An arginine on one of the target's helices was the most distinctive residue of this site, with side chains from both helices of the starting binder gathered around it. The target was a transcriptional regulator from Burkholderiales, possibly a single domain of it, and the binder was a 65-residue miniprotein. Every structure and outcome here was predicted by computer, and none came from an assay.

The target sequence: MQAPANGPSSGGLPDLYAEPGHLIRRAHQTAVAVFYEVQGRQVTPVQYAILRALFEHPGIDQVTLAGLVDLDTSTAADIAVRLEQKGWIVRERLPRRQRSLFLTEDGRGVLLAMLQRADAMSRQLLQPLEADEQAELMRLLRKFLRWPSQTEAALRDNP

The starting binder: MTEEEMKRRIREELSSLEDDVYMMMNDVGMDRDNSPEARAAKKRIKAALRAVLRAIDAARREVDA

The two are predicted to dock like this:
Amino acid sequence: MQAPANGPSSGGLPDLYAEPGHLIRRAHQTAVAVFYEVQGRQVTPVQYAILRALFEHPGIDQVTLAGLVDLDTSTAADIAVRLEQKGWIVRERLPRRQRSLFLTEDGRGVLLAMLQRADAMSRQLLQPLEADEQAELMRLLRKFLRWPSQTEAALRDNP
Amino acid sequence: MTEEEMKRRIREELSSLEDDVYMMMNDVGMDRDNSPEARAAKKRIKAALRAVLRAIDAARREVDA
Repeated sequence: MQAPANGPSSGGLPDLYAEPGHLIRRAHQTAVAVFYEVQGRQVTPVQYAILRALFEHPGIDQVTLAGLVDLDTSTAADIAVRLEQKGWIVRERLPRRQRSLFLTEDGRGVLLAMLQRADAMSRQLLQPLEADEQAELMRLLRKFLRWPSQTEAALRDNP
Repeated sequence: MTEEEMKRRIREELSSLEDDVYMMMNDVGMDRDNSPEARAAKKRIKAALRAVLRAIDAARREVDA
């Protein structure tokens, strides 16, 4: 018989839309689709995140980079090798530091072109929401993810 | 569809596949089980995923040839 409606998952009905994991998966699918629509497919989303991190923090090491982009260190290193093979980053060994990571001229050029489209990408992704809802969503996402990470917070305090 | 258009679409699909492989590698690396058995399995799985990345590279070279 009809169950009473009570709260978001009312009436004992299975409701995937009430499950945060399902909603997050669908939101991620949308974000990736918007990324490729706006930016093309020359640079993948994770490569973009790495290039952006190095644009903002030149000279960081691979462990710091992995923390900034939420990758395990082995995976971040593998991607960095591939970006170096593309000619977009260099890895330098310095006497006082392990490997320091920098964008090349070509990598900087690729990233700057993408940054010119970054606002359009964000607007398209968040377009269904009103401006105050967009701000609240961003606030809640940062809170949920515990952003900034310890790595990001440390870099912001010591530029 | 022209040869140029076909090559462009294939390059795009290879880039999407490459990103999927990165995410699989990250899932393996983020797994919290660090027993000796799990670490050995992670190494084997990552080696297999690196082989897929090399195959993607080879496909790109064929498309660009």

That arginine was the target's R82. The binder's first helix ran from the target's R41, in a loop, past T44, Q47 and R82 to another loop carrying D70, L71 and D72. Its second helix faced D72, S74, T75, D78 and R82. A script chose the mutations, applying each set to the best design so far.

We began with G29→H in the binder's first helix, where the glycine only grazed the target's D72. The variant underperformed the start in silico. It had no reliable placement on the target, so new contacts could not be read. Perhaps a histidine ring needed more room than there was beside that loop.

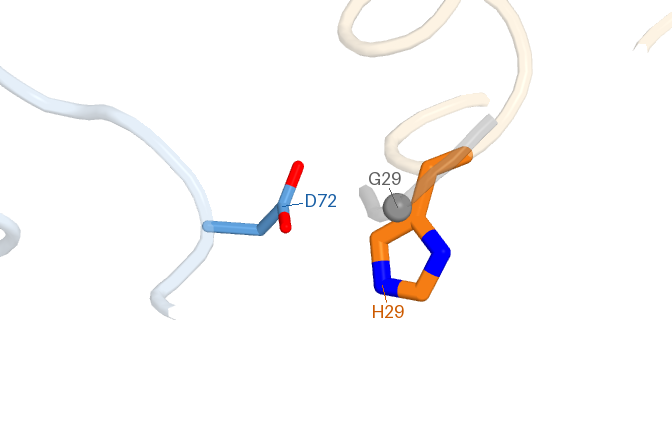
G29→H beside the target's D72, with the old side chain in gray, the new one in orange and target residues in blue. These views use one predicted model apiece and draw its polar contacts as dashes; some don't hold up in repeat predictions, and the text doesn't count them.

Next came S16→D, Y22→E and M30→K, all in the first helix. S16 had brushed the target's Y36 and R41. Y22 had lain against V46, Q47, I79 and R82, hydrogen-bonding to Q47 and R82, while M30 had rested on L71 and D72. This variant ranked higher and became the best design so far.

D16 now formed a salt bridge with the target's R41, and K30 formed one with D70. E22 hydrogen-bonded to T44 and Q47 while still touching V46 and I79. Nearby, the binder's E18 gained a salt bridge to K86, and its D19 traded hydrogen bonds to T44 and V46 for one to Y36. Better charge matching was a plausible reason, though no single mutation could take the credit.

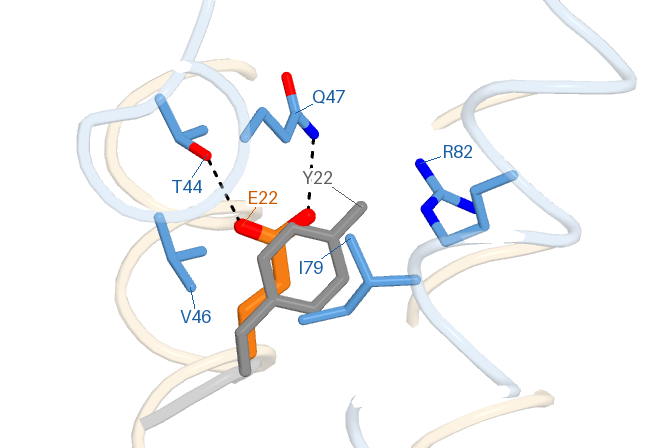
Y22→E among the target's T44, V46, Q47, I79 and R82.

With all three carried forward, D16→W replaced the aspartate that paired with the target's R41. It was predicted to weaken binding sharply, and the model could no longer place the binder with confidence. Tryptophan removed the negative charge and added a large ring system, and either change could have been responsible.

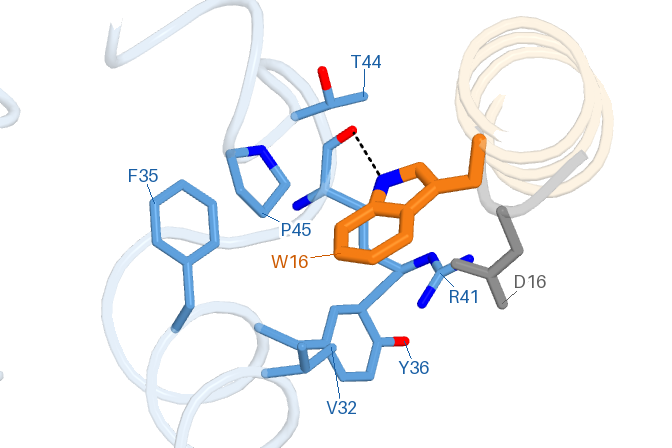
D16→W near the target's V32, F35, Y36, R41, T44 and P45.

The following variant combined E22→N with L53→E. The glutamate had hydrogen-bonded to the target's T44 and Q47, and the leucine, in the second helix, had leaned on R82. The pair ranked far lower, with no trustworthy complex. Asparagine may have been too short to reach the same partners, or glutamate a poor substitute for a nonpolar surface against the arginine.

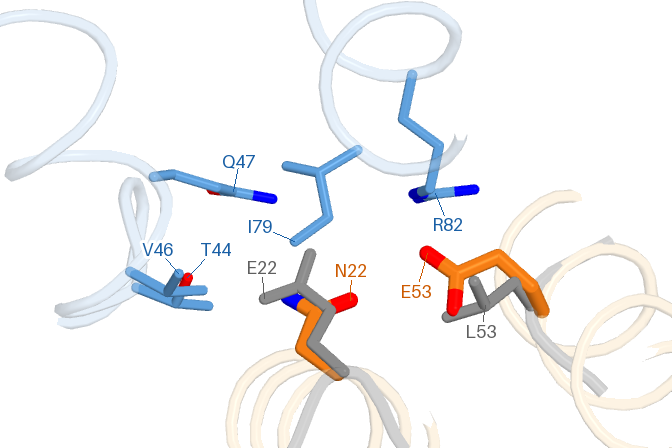
E22→N and L53→E with the target's T44, V46, Q47, I79 and R82.

Then came E12→N, M25→L and K46→F together. E12 had touched the target's R41, and M25 had lain on D78 with a backbone hydrogen bond to T75. K46, in the second helix, had formed a salt bridge with D72 and hydrogen bonds with S74 and T75. In silico the variant underperformed by a wide margin, and its position on the target was uncertain. With changes spread so widely, this result alone could not identify the cause.

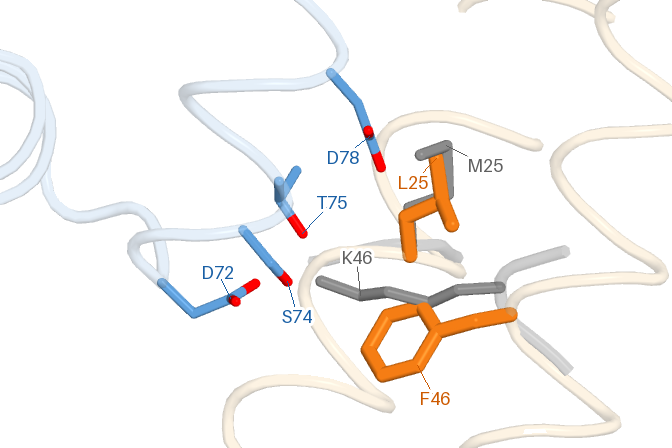
M25→L and K46→F beside the target's D72, S74, T75 and D78.

M25→P changed only the methionine that met the target's T75 and D78. It ranked much lower and gave no dependable binding geometry. Proline lacks the amide hydrogen that a helix uses to hold its shape, so it may have distorted the backbone just where that backbone bonded to T75.

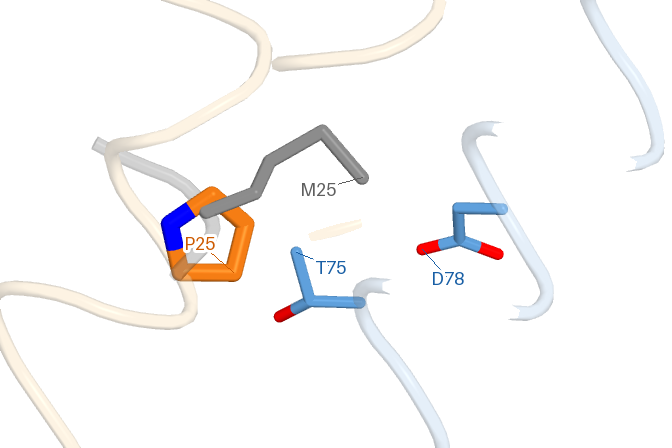
M25→P next to the target's T75 and D78.

Farther back along the first helix, E12→W replaced a glutamate resting against the target's R41. The prediction was for weaker binding, with no clear placement of the binder. Tryptophan can stack on arginine, but here a smaller, acidic side chain seemed to suit that positive neighbour better.

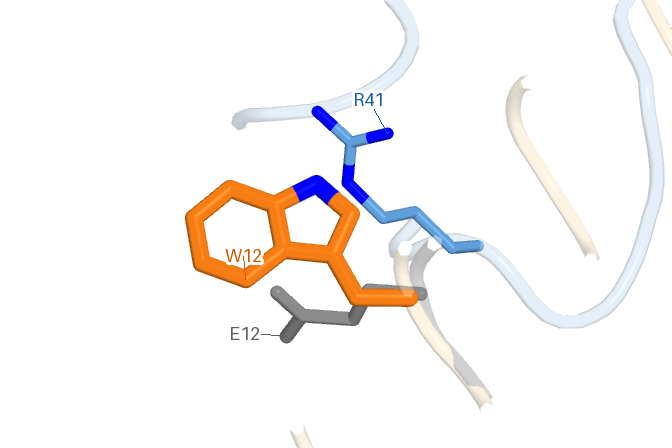
E12→W beside the target's R41.

In the second helix, K46→Y was paired with R60→Y. K46 had bonded to the target's D72, S74 and T75, while R60 had sat close to the like charges of R82 and K86. The variant fell far down the ranking and yielded no convincing complex. Removing a repulsion might have been expected to help, and the contacts did not explain the size of the loss.

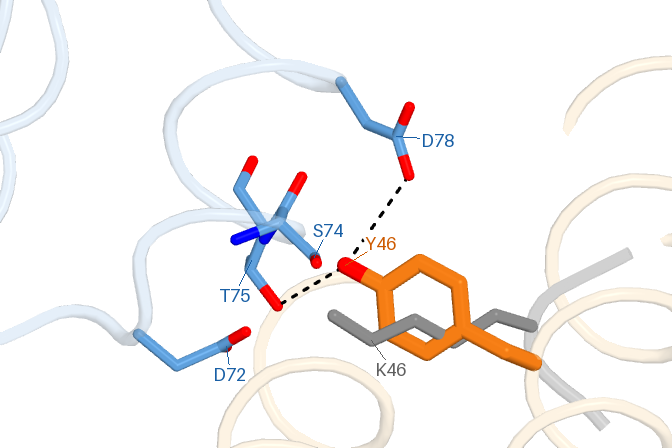
K46→Y near the target's D72, S74, T75 and D78.

M25→Y returned to the methionine lying on the target's D78 beside T75. Predicted binding weakened greatly, and the binder's position was left unresolved. Tyrosine is compatible with a helix, so shape was the likelier problem. Every variant that replaced M25 had ranked far lower, suggesting that its flexible, unbranched chain fitted where rings, and perhaps branches, did not.

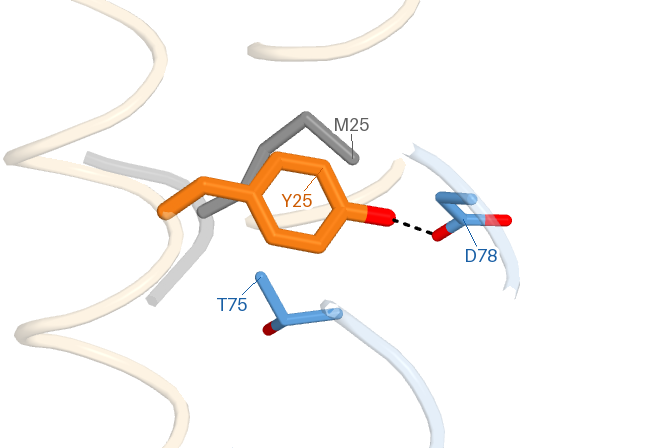
M25→Y against the target's T75 and D78.

The next variant altered two charges, with E18→Q and K46→E. E18 had touched the target's T44, hydrogen-bonded to Q47 and formed salt bridges with R82 and K86, while K46 had paired with D72. This combination heavily underperformed in silico, leaving no credible arrangement to inspect. Glutamine could not keep those salt bridges, and glutamate at binder position 46 would have faced another acid. Either could have contributed.

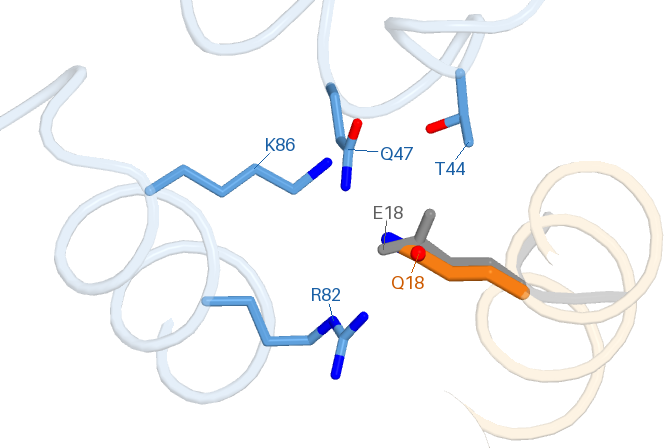
E18→Q among the target's T44, Q47, R82 and K86.

N26→K and K46→N then exchanged residue types between the helices. N26 had rested on the target's L71 and hydrogen-bonded to the backbone of D72, whose side chain paired with K46. The exchange ranked far lower, and the modelled placement was unreliable. The binder's net charge was unchanged, so local fit probably mattered, perhaps the short amide's reach to the loop backbone, although the two effects were not separated.

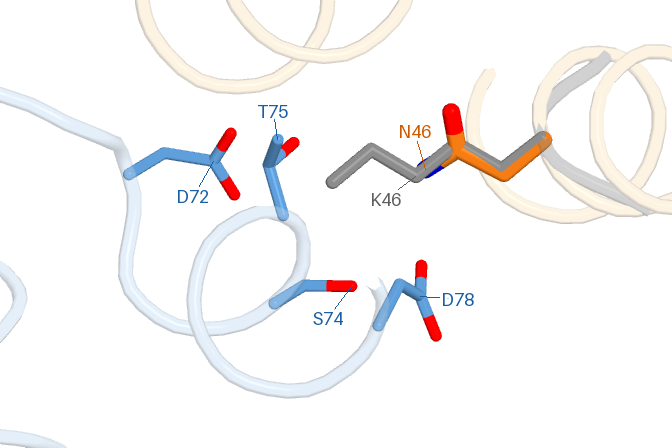
K46→N, laid onto the earlier design's pose, with the target's D72, S74, T75 and D78.

D16→W appeared again, now with D57→Q. Binder D16 had formed a salt bridge with the target's R41, and binder D57, in the second helix, one with R82. A large loss of binding was predicted, again without a well-defined complex. Since D16→W had done that by itself, we learned little about D57→Q.

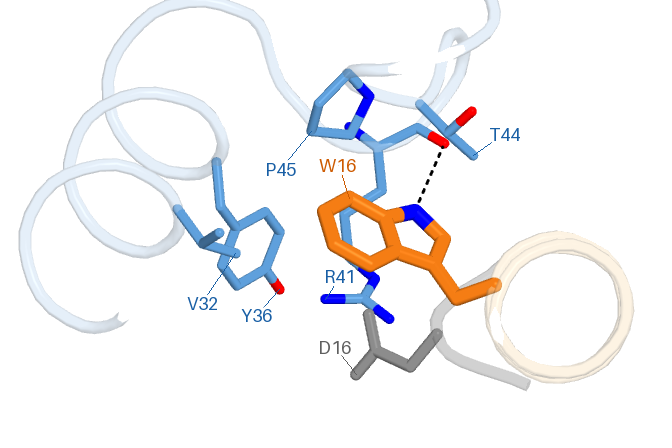
D16→W with the target's V32, Y36, R41, T44 and P45.

E12→D and S15→T both concerned the target's R41. The two old residues had touched it, and S15 had also hydrogen-bonded to its backbone. The variant outperformed the best design so far in silico and took its place. D12 still touched R41, while T15 kept the hydrogen bond and also contacted Y36, although the binder's E18 lost its salt bridge to K86. Threonine's extra methyl group may have improved the packing, or the shorter acid may have fitted better.

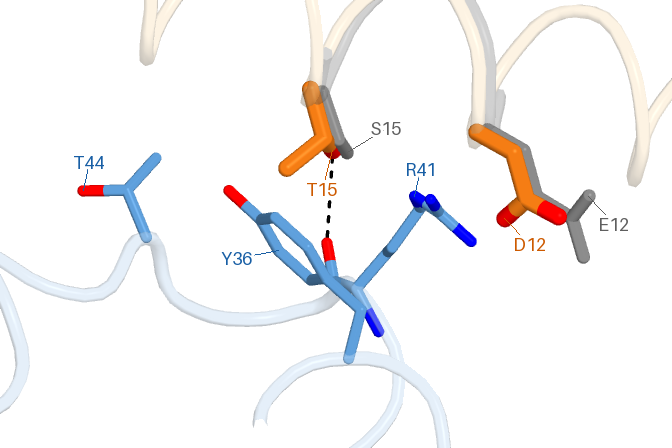
S15→T and E12→D beside the target's Y36, R41 and T44.

On that new background, K46→F was tried alone, replacing the lysine bonded to the target's D72, S74 and T75. The ranking was essentially unchanged, and the lysine stayed. F46 simply rested on S74, and the binder's N26 gained a backbone hydrogen bond to T75. Those contacts may have compensated, or the lysine's bonds may have been worth little in competition with water. In hindsight, the earlier losses involving K46 could not be blamed simply on losing its bonds.

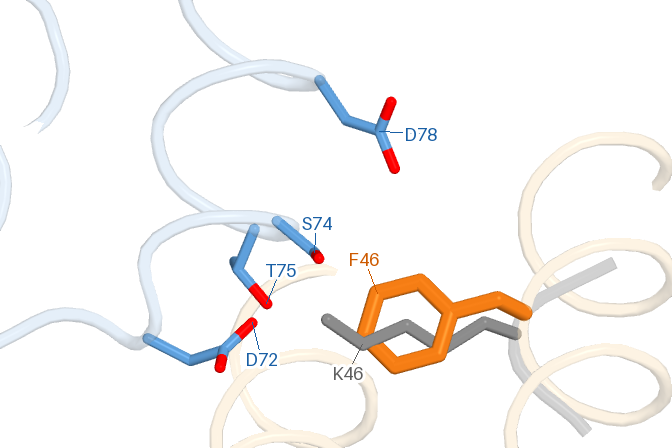
K46→F beside the target's D72, S74, T75 and D78.

L53→F changed the second-helix leucine that leaned on the target's R82. It was predicted to strengthen binding and was carried forward. F53 lay against the same arginine, and the binder's E18 regained its salt bridge to K86. An aromatic ring offers a broad face that can attract arginine's flat, positive end, which may have explained the gain.

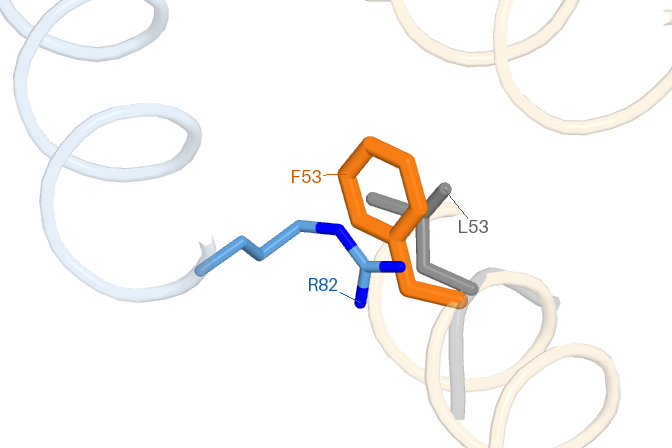
L53→F against the target's R82.

Back in the first helix, D19→Y came with V28→T. D19 had hydrogen-bonded to the target's Y36 and touched T44, whereas the binder's V28 had no consistent contact with the target. The variant ranked higher, and both mutations joined the best design so far. Y19 hydrogen-bonded to the target's H28 and spread over V32, T44, P45 and V46, while binder T28 still made no lasting contact. Covering that largely nonpolar patch with a ring was the likelier reason, though the tyrosine was never tested alone.

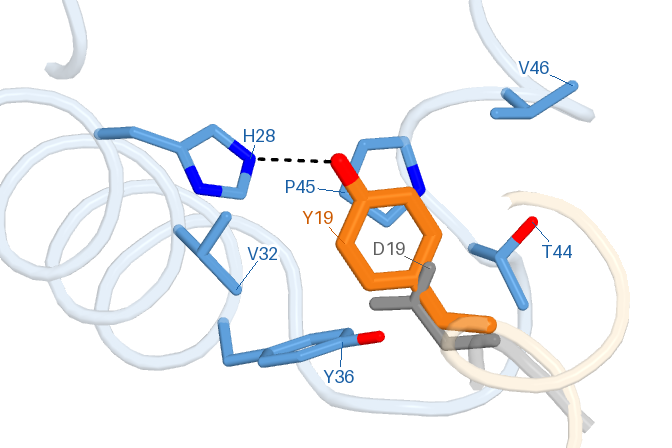
D19→Y among the target's H28, V32, Y36, T44, P45 and V46.

F53→M and D57→T altered two partners of the target's R82, the ring that lay on it and the acid that formed a salt bridge with it. Together they underperformed in silico. M53 still touched R82 and made a backbone hydrogen bond to it, T57 hydrogen-bonded to it too, and the binder's R60 was no longer close to K86. Those changes apparently did not make up for losing a ring and a negative charge.

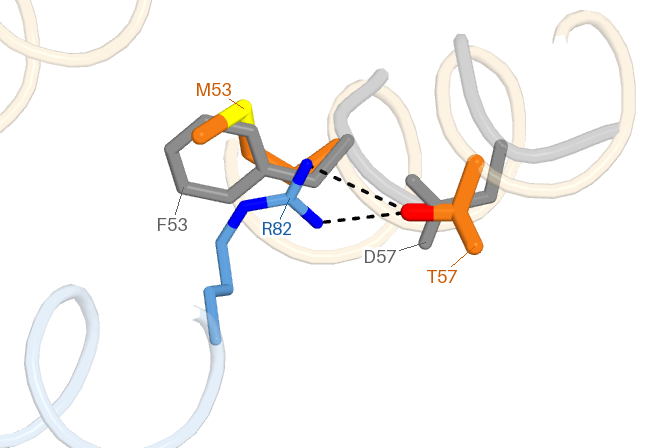
F53→M and D57→T around the target's R82.

D20→S was then combined with K46→F. D20, in the first helix, had no persistent target contact, and K46 had again been bonded to the target's D72, S74 and T75. Predicted binding stayed about the same, so neither mutation was kept. S20 also made no regular contact, and F46 rested on S74 as before, consistent with some tolerance at both positions.

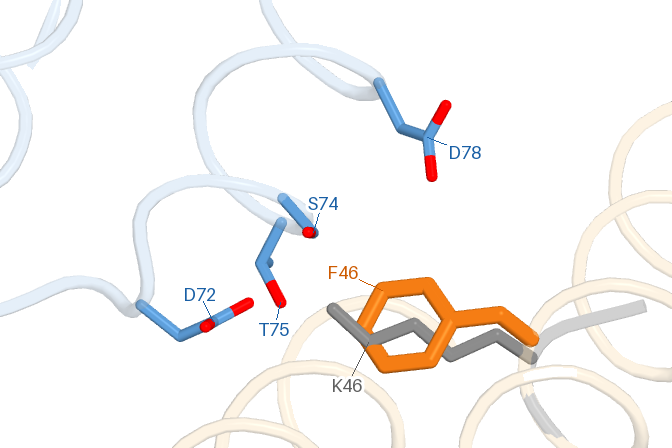
K46→F with the target's D72, S74, T75 and D78.

The overall best was therefore the design that had gained Y19 and T28, on top of D12, T15, D16, E22, K30 and F53. It ranked far higher than the start, and its interface was predicted with confidence.

Its sequence: MTEEEMKRRIRDELTDLEYDVEMMMNDTGKDRDNSPEARAAKKRIKAALRAVFRAIDAARREVDA

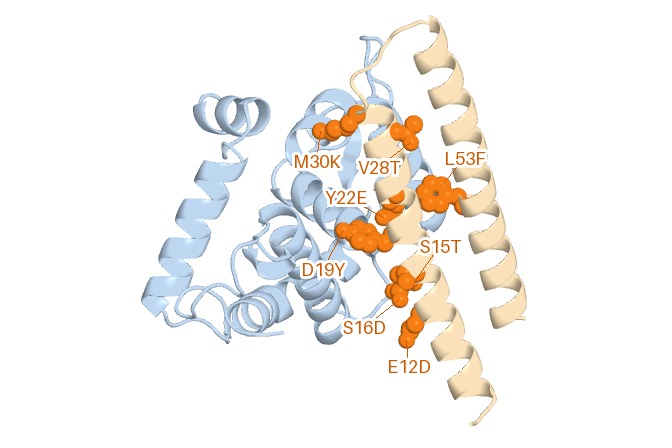
The whole final complex, with the target in pale blue, the binder in pale orange and side chains that differ from the start as orange spheres.

So what did this target want from a binder? Around its R82, the predictions favored an aromatic ring at binder position 53 and acids at 18 and 57. Around its R41, they favored aspartates at 12 and 16 and a threonine at 15 that bonded to the loop backbone. Between those arginines, the preferred design laid a tyrosine at 19 over the target's V32, P45 and V46, and used a glutamate at 22 to reach T44 and Q47. On the acidic side, it kept a flexible methionine at 25 and an arginine at 50 against D78, an asparagine at 26 on the loop backbone, and a lysine at 30 beside D70. Position 46 accepted lysine or phenylalanine.

Several of these preferences rested on grouped mutations, and R50 was never varied. The clearest things to avoid came from single changes: the predictions disfavored tryptophan at binder positions 12 and 16, proline or tyrosine at 25, and histidine in place of the glycine at 29.